Shaping a minibinder against a mycobacterial MarR family regulator

The binder covers a mixed surface on its target, a MarR family transcriptional regulator from Mycobacterium. One helix presents histidine, serine and arginine side chains, while nearby loops and strands offer nonpolar patches with a few acidic residues among them. All structures and outcomes here are computed predictions, untested by experiment.

Target sequence: MTQSDGRHHESGIRAEEFLRKRLLLDGLAMCVPMAHVTSVMRREQLADTVAGQQDVVLHTIRSLLDDGLMKIGEILGASDERVVPWDLSIDAAMDRVRDLFVGHCDEPTLWDLTIWLQLTPEGERLAESLQSRQ

Starting design, a 68-residue minibinder: MVERREITIDAKKLPNGKFDPLKLIEIIKELKEEYPDATPSIIDSDIKVFLFRFKSDEEILDVVVRFE

Computed backbone of the complex, before any changes:
């Protein structure tokens, strides 16, 4: 029990670092829908189980919101509209993401193109810095 | 018998050079209306391309949406 708990925690941190960097970089080219987040998780095999994938996604999104690097919400309006953030605290926004992404994991149409992330000005500056070091 | 085909839909990026999320949503909505018996899923995405699969008992339709 003890060894697997330690490996799981450490593996999740590495996956979170990868996903965080990937979402920051991809945010330079797009508003990022949850469908893209799950596509990255699958393509890069960032977790072995569905529950592990959900944990990596939730922790990564939380870290981006907490650090003020991305905002979360919905796409409204004309073609050049940006993500309109949910009028929610970070805790309430994460509860909504969990309810949809975990609670309705077998109904991806409820969350795949309805939950969107967008870089903040600070997130854009960080992502541009990361892009220049590649 | 399950028939399989693939189509590509070319779309324009926004004037700022970024992906157009409203156009993507519109495309998927129109396809859901055209294929009401199919179950859509997103099977891949990249910064310029989304790959959708519309699957029913009779057909698999793969839709590549490319932004240029």
């Amino acid at each position: 029990m003890t060894q697997s708990d330690g490996r799981h925690h450490e593996s999740g941190i590495r996956a979170e670092e990868f996903l965080r960097k990937r979402l920051l970089l991809d945010g330079l080219a797009m508003c990022v829908p949850m469908a893209h987040v799950t596509s990255v998780m699958r393509r890069e095999q960032l977790a072995d189980t569905v529950a592990g994938q959900q944990d990596v996604v939730l922790h990564t999104i939380r870290s981006l919101l907490d650090d003020g690097l991305m905002k979360i919400g919905e796409i409204l309006g004309a073609s050049d509209e940006r993500v309109v953030p949910w009028d929610l605290s970070i805790d309430a926004a994460m509860d909504r993401v969990r309810d949809l992404f975990v609670g309705h994991c077998d109904e991806p149409t409820l969350w795949d193109l309805t939950i969107w992330l967008q870089l903040t000005p600070e997130g854009e500056r960080l992502a541009e810095s990361l892009q220049s070091r590649q | 018998m399950v028939e399989r085909r693939e189509i590509t839909i070319d779309a324009k990026k926004l004037p700022n050079g970024k992906f157009d999320p409203l156009k993507l949503i519109e495309i998927i909505k129109e396809l859901k209306e055209e294929y009401p018996d199919a179950t859509p899923s997103i099977i891949d995405s990249d910064i310029k391309v989304f790959l959708f699969r519309f699957k029913s008992d009779e057909e698999i339709l793969d839709v590549v949406v490319r932004f240029e």

At the start, the binder's F19 lies against target M30, and P21, L22 and I25 of its first helix gather around target I75. Its second strand brings I42, D44 and S45 to the target helix bearing A35, H36, S39 and R43. Every substitution is in the binder, and each trial is compared with the running best, initially this design.

Trial 1 makes I25Y+I42K+S45Q. The predicted outcome is a large loss of affinity. Originally I25 touches target I75 and W116, I42 rests on target A35, D112 and L113, and S45 hydrogen bonds to target H36. The variant cannot be placed reliably, perhaps because longer side chains crowd these sites.

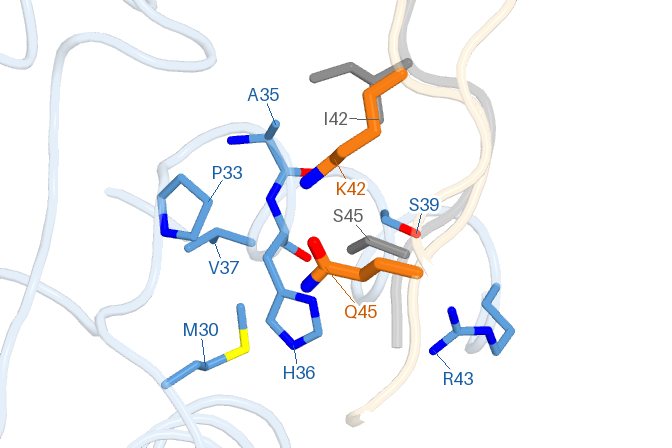
I42K+S45Q laid onto the earlier pose near target A35, H36, S39 and R43, with old side chains gray, new ones orange and target residues blue. Throughout, dashed lines are the polar contacts of just the one model drawn; the text counts only contacts that most of the models share.

Introduce L22E+I43L+I47D in trial 2, and predicted binding declines steeply. L22 had covered target I75 and the G77 to S79 loop, while the binder's loop residue I47 met target D26 and A29. No dependable pose emerges. Both sites trade hydrocarbon for charge, and an aspartate beside target D26 would plausibly be repelled.

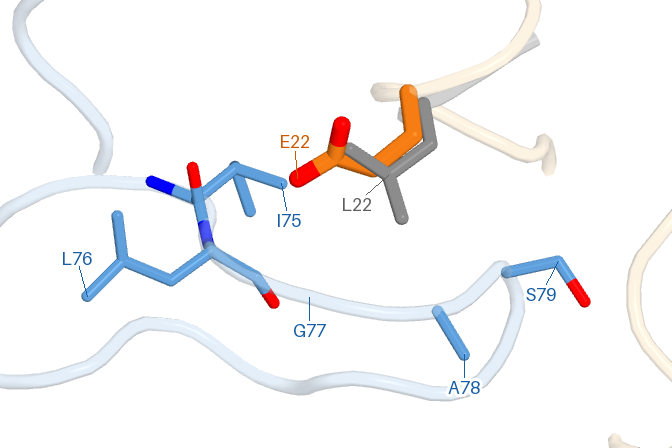
L22E laid onto the earlier pose beside target I75 to S79.

Modelling K18E+P21L+D46P in trial 3 suggests poorer binding to the target. The binder settles differently: position 18 leaves target A29, and position 21 moves from target I75 and W116 to A35 and H36. Leucine may be too large for the site that proline occupied.

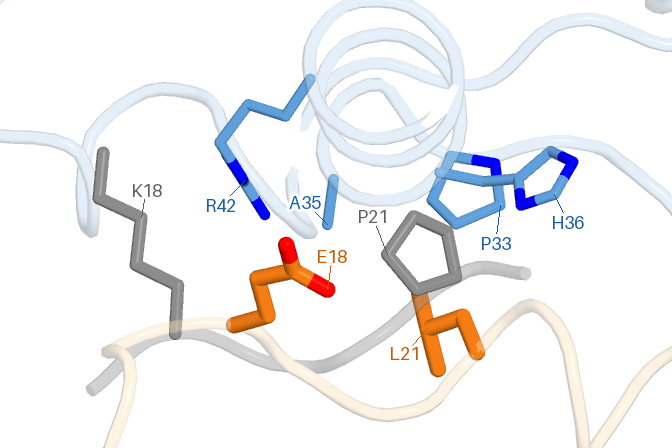
P21L+K18E near target P33, A35, H36 and R42, with the old binder laid onto the new pose.

For P21A+I42V, trial 4, the prediction is a gain of affinity. A21 keeps the contacts with target I75 and W116, and the backbones of A21 and L22 now hydrogen bond to target E81. Unlike proline, alanine has an amide hydrogen, which may help the start of the helix receive a carboxylate. V42 retains target A35 and L113 but gives up D112 and R42. Either substitution could be responsible, and both enter the running best.

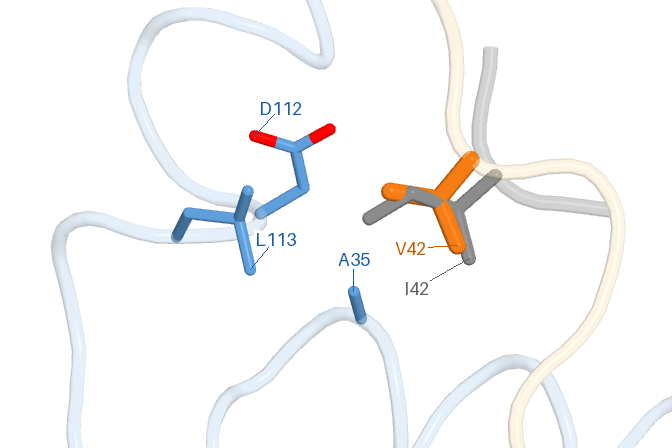
I42V beside target A35, D112 and L113.

Make L14M+F19E in trial 5, and the result is a sharp decline in predicted binding. In the loop before the first helix, L14 had touched target E81, while F19 lay on target M30 and shared a backbone hydrogen bond with target A29. Neither replacement holds a lasting contact, and the pose shifts. Glutamate is probably a poor stand-in for an aromatic ring against methionine.

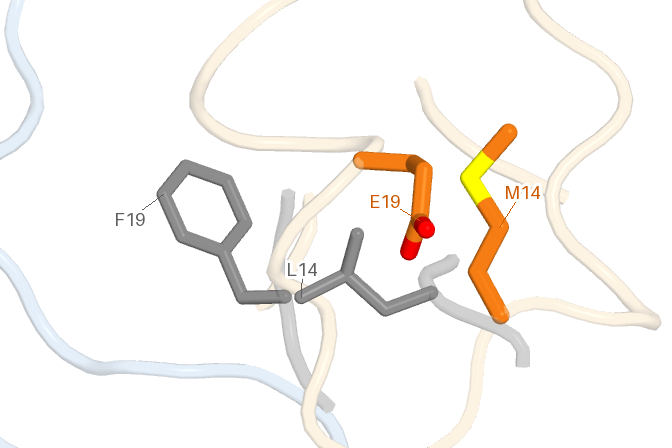
F19E+L14M, with the old binder laid onto the new pose.

Calculations on L22Q+D46A, trial 6, suggest much poorer binding. L22 had fitted against target I75, G77 and E81, whereas D46 only grazed the target. The new contacts are uncertain because no convincing pose is found, but a polar amide may suit I75 less well than leucine does.

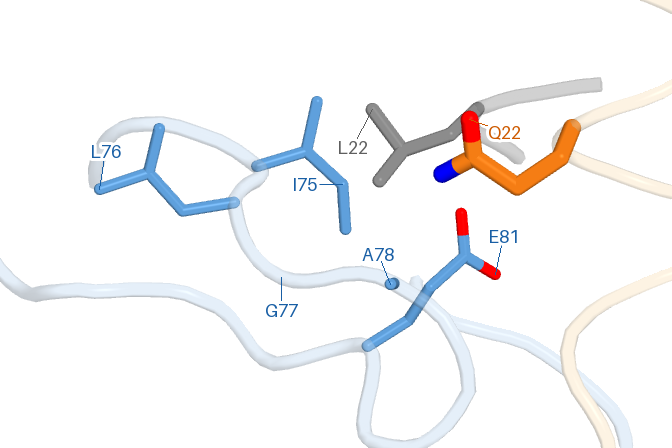
L22Q laid onto the earlier pose near target I75, G77 and E81.

Trial 7 combines L22I+I25V+D46Y, and the predicted outcome is a loss of affinity. I22 keeps target I75 and E81 and exchanges G77 for L76. V25 remains at the fringe, and Y46 gains contact with target R43. These contacts do not readily explain the loss.

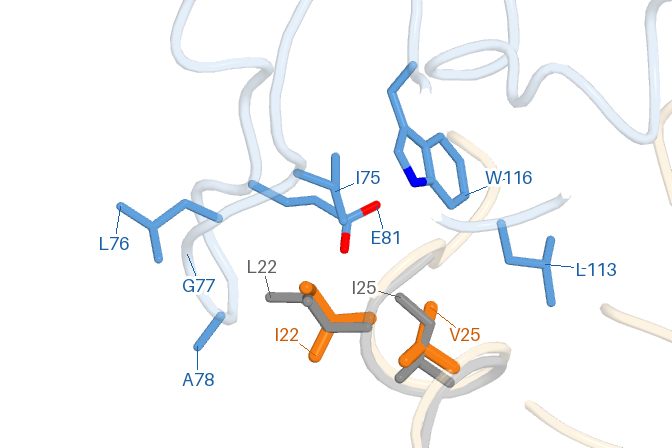
L22I+I25V near target I75, L76, E81 and W116.

Introduce L22G+I25W in trial 8, and computed binding falls a long way. G22 only skims target G77 and A78, and its neighbor A21 loses target I75 and the hydrogen bond to E81. W25 reaches target L113, but that apparently cannot make up for the loosened start of the helix.

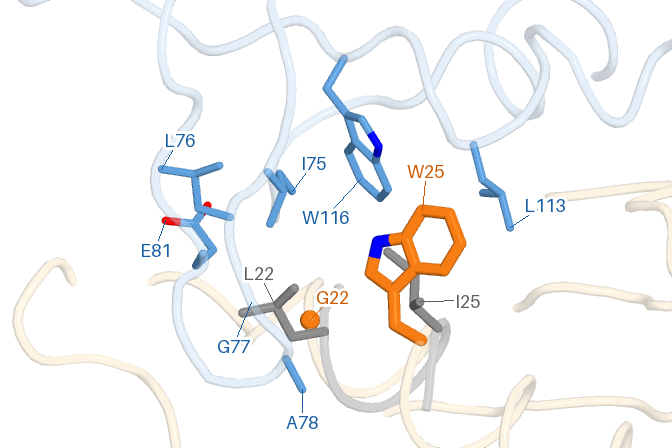
L22G+I25W near target I75, G77, A78 and L113.

Modelling L22Y+D46I in trial 9 points to far poorer binding. As in trial 6, a well-seated leucine and a peripheral aspartate are replaced together, and the variant has no reliable placement. Tyrosine's rigid ring may not fit where leucine meets target I75 and G77.

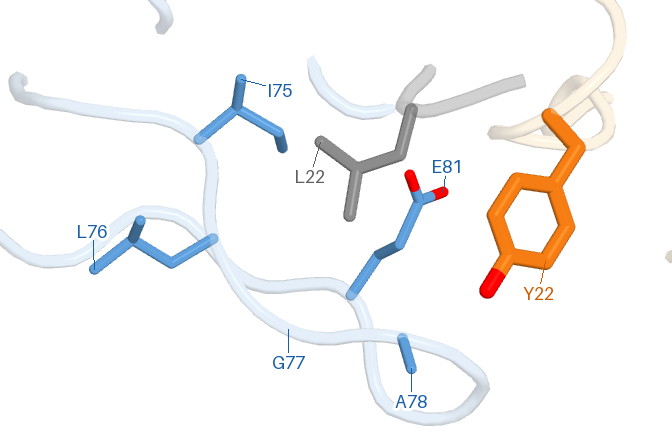
L22Y laid onto the earlier pose near target I75, G77 and E81.

For F19I+D20F, trial 10, the prediction is a large loss of affinity. D20F removes a negative charge close to target E81, which might be expected to help. However, I19 keeps neither the contact with target M30 nor the backbone bond to A29, and the binder's K18 also leaves A29. Unseating this loop probably outweighs any electrostatic relief.

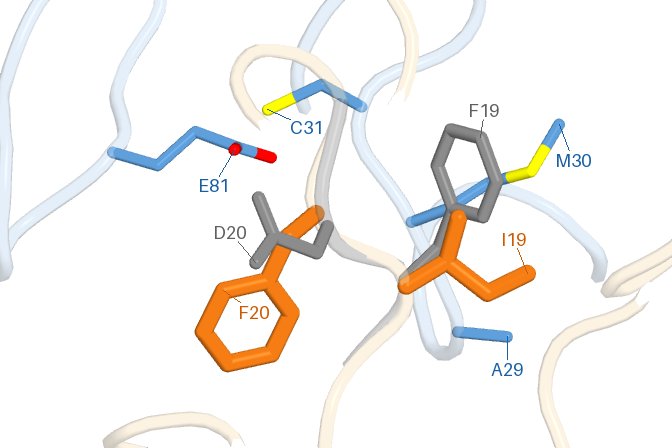
F19I+D20F with target A29, M30 and E81.

Make L14I+A21R in trial 11, and predicted binding drops steeply. I14 still touches target E81. R21 keeps target W116 and the backbone bond to E81 but trades I75 for M30, while the binder's F19 and F50 both lose M30. The long arginine appears to displace these aromatic rings.

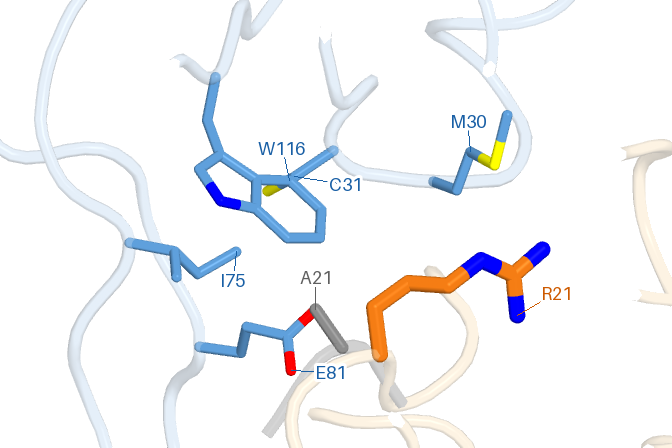
A21R among target M30, I75, E81 and W116.

Calculations on D44P+I47A, trial 12, suggest much weaker binding. D44 had formed a salt bridge with target R43, and I47 had covered target D26 and A29. With no trustworthy pose, the explanation rests on chemistry: proline removes the charge and may distort the strand, while alanine offers less packing surface.

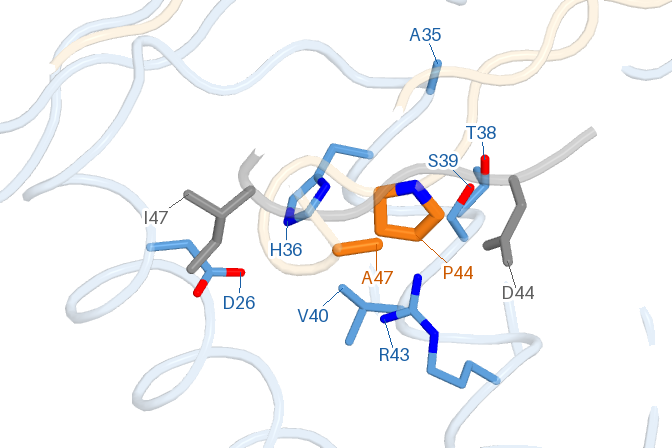
D44P+I47A laid onto the earlier pose near target D26, S39 and R43.

Trial 13 makes D20S+I28V+V64T, with a predicted gain of affinity. S20 hydrogen bonds to target E81, where aspartate had placed a like charge. V28 only brushes target L113, and T64 has no lasting target contact. The binder's F19 gains target W116, though it loses its backbone bond to A29. Relief of repulsion is the likeliest explanation, but D20S is not tested alone. All three substitutions join the running best.

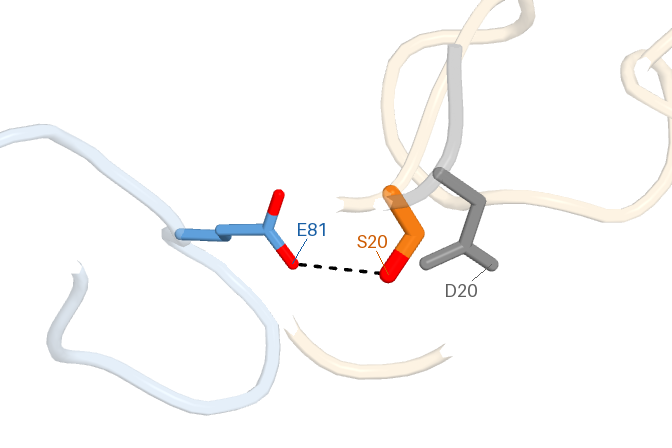
D20S beside target E81.

Introduce P15L+V42S+D44E in trial 14, and a large decline in binding is predicted. Position 15 loses target S79, and S42 abandons target A35 and L113. E44 hydrogen bonds to target S39 and pairs with R42 instead of R43. Since a salt bridge survives, the lost nonpolar packing may matter more.

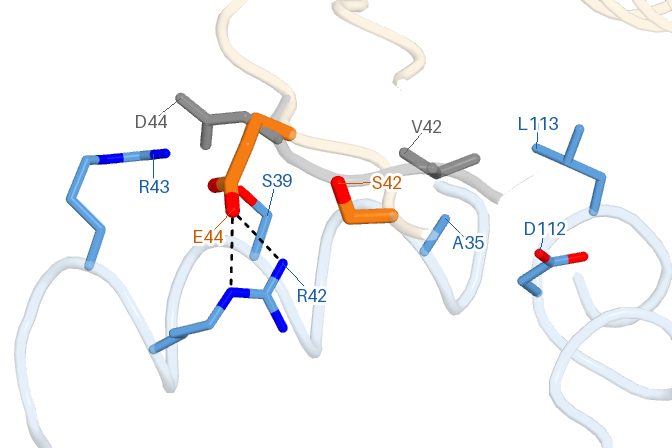
D44E+V42S near target A35, S39, R42, R43 and L113.

Modelling A21N+V42L+F52I in trial 15 suggests far poorer binding. A21 had sat against target I75 and W116, and V42 and F52 both touched target L113. The variant finds no dependable pose. Crowding at position 21 would agree with the leucine and arginine trials there, although the other substitutions may contribute.

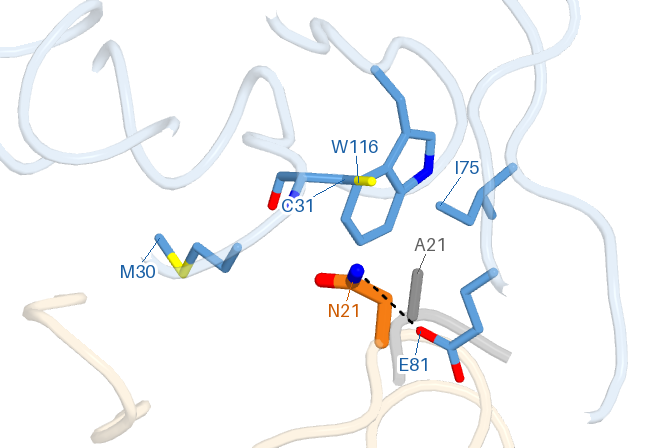
A21N near target M30, I75, E81 and W116.

For K18L+L22V, trial 16, the predicted outcome is a loss of affinity. Leucine cannot make the hydrogen bond that K18 donated to the backbone of target L28, and it scarcely reaches target A29. V22 keeps its backbone bond to target E81 but loses I75, presumably because it is shorter.

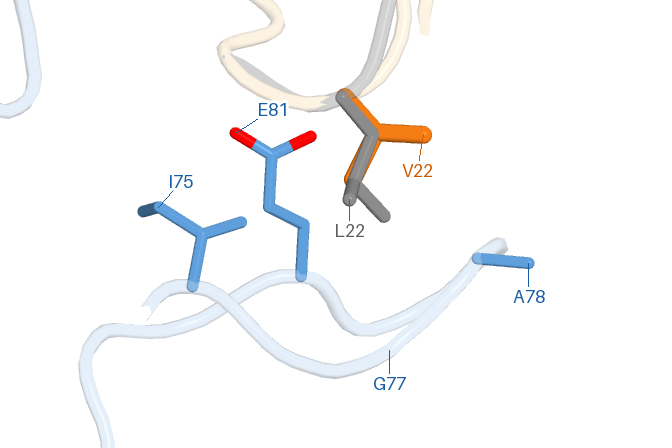
L22V near target I75, G77 and E81.

Make I47P+F52V in trial 17, and predicted binding improves. P47 touches target D26 and A29, where I47 in the running best reached only D26. V52 loses target L113, while the binder's F19 recovers its backbone bond to target A29. Proline may steady its loop in a useful shape, though the two effects cannot be separated. Both substitutions are kept.

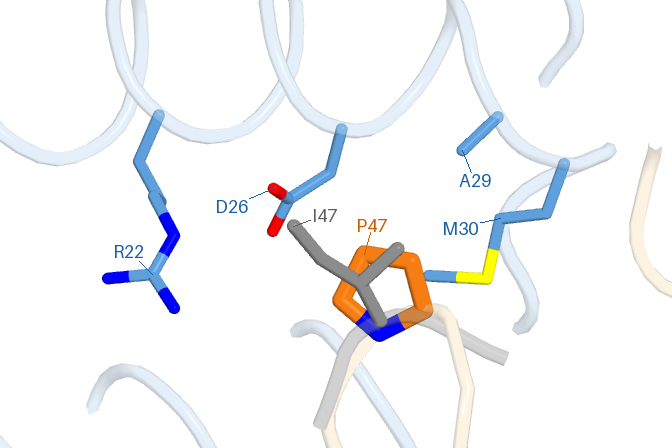
I47P near target R22, D26, A29 and M30.

The best design overall carries D20S+P21A+I28V+I42V+I47P+F52V+V64T. Its interface is modelled with confidence, and it is predicted to bind far better than the start.

Final sequence: MVERREITIDAKKLPNGKFSALKLIEIVKELKEEYPDATPSVIDSDPKVFLVRFKSDEEILDVTVRFE

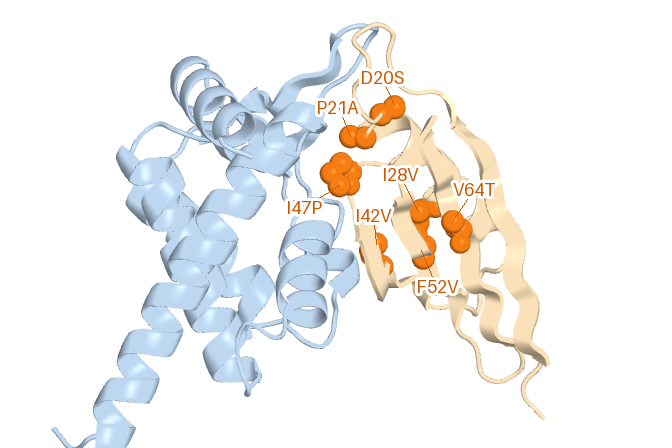
The whole final complex, with the target pale blue, the binder pale orange and side chains that differ from the start as orange spheres.

Because substitutions always come in groups, preferences at single positions remain inferences. Around target M30, I75, E81 and W116, the predictions favor a binder with phenylalanine at 19, a small neutral hydrogen-bonding residue at 20, alanine at 21 and leucine at 22, leaving the helix backbone free to meet E81. Along the second strand, they favor a compact nonpolar residue at 42 for target A35 and L113, aspartate at 44 for target R43, and serine at 45 for target H36 and S39. Lysine at 18 and proline at 47 both meet target A29, and phenylalanine at 50, never varied, covers target M30 and P33. The predictions argue against acidic side chains near target E81 or D26, bulk at 21, polar residues at 42, and replacing the binder's F19 or L22, even with other hydrophobic residues.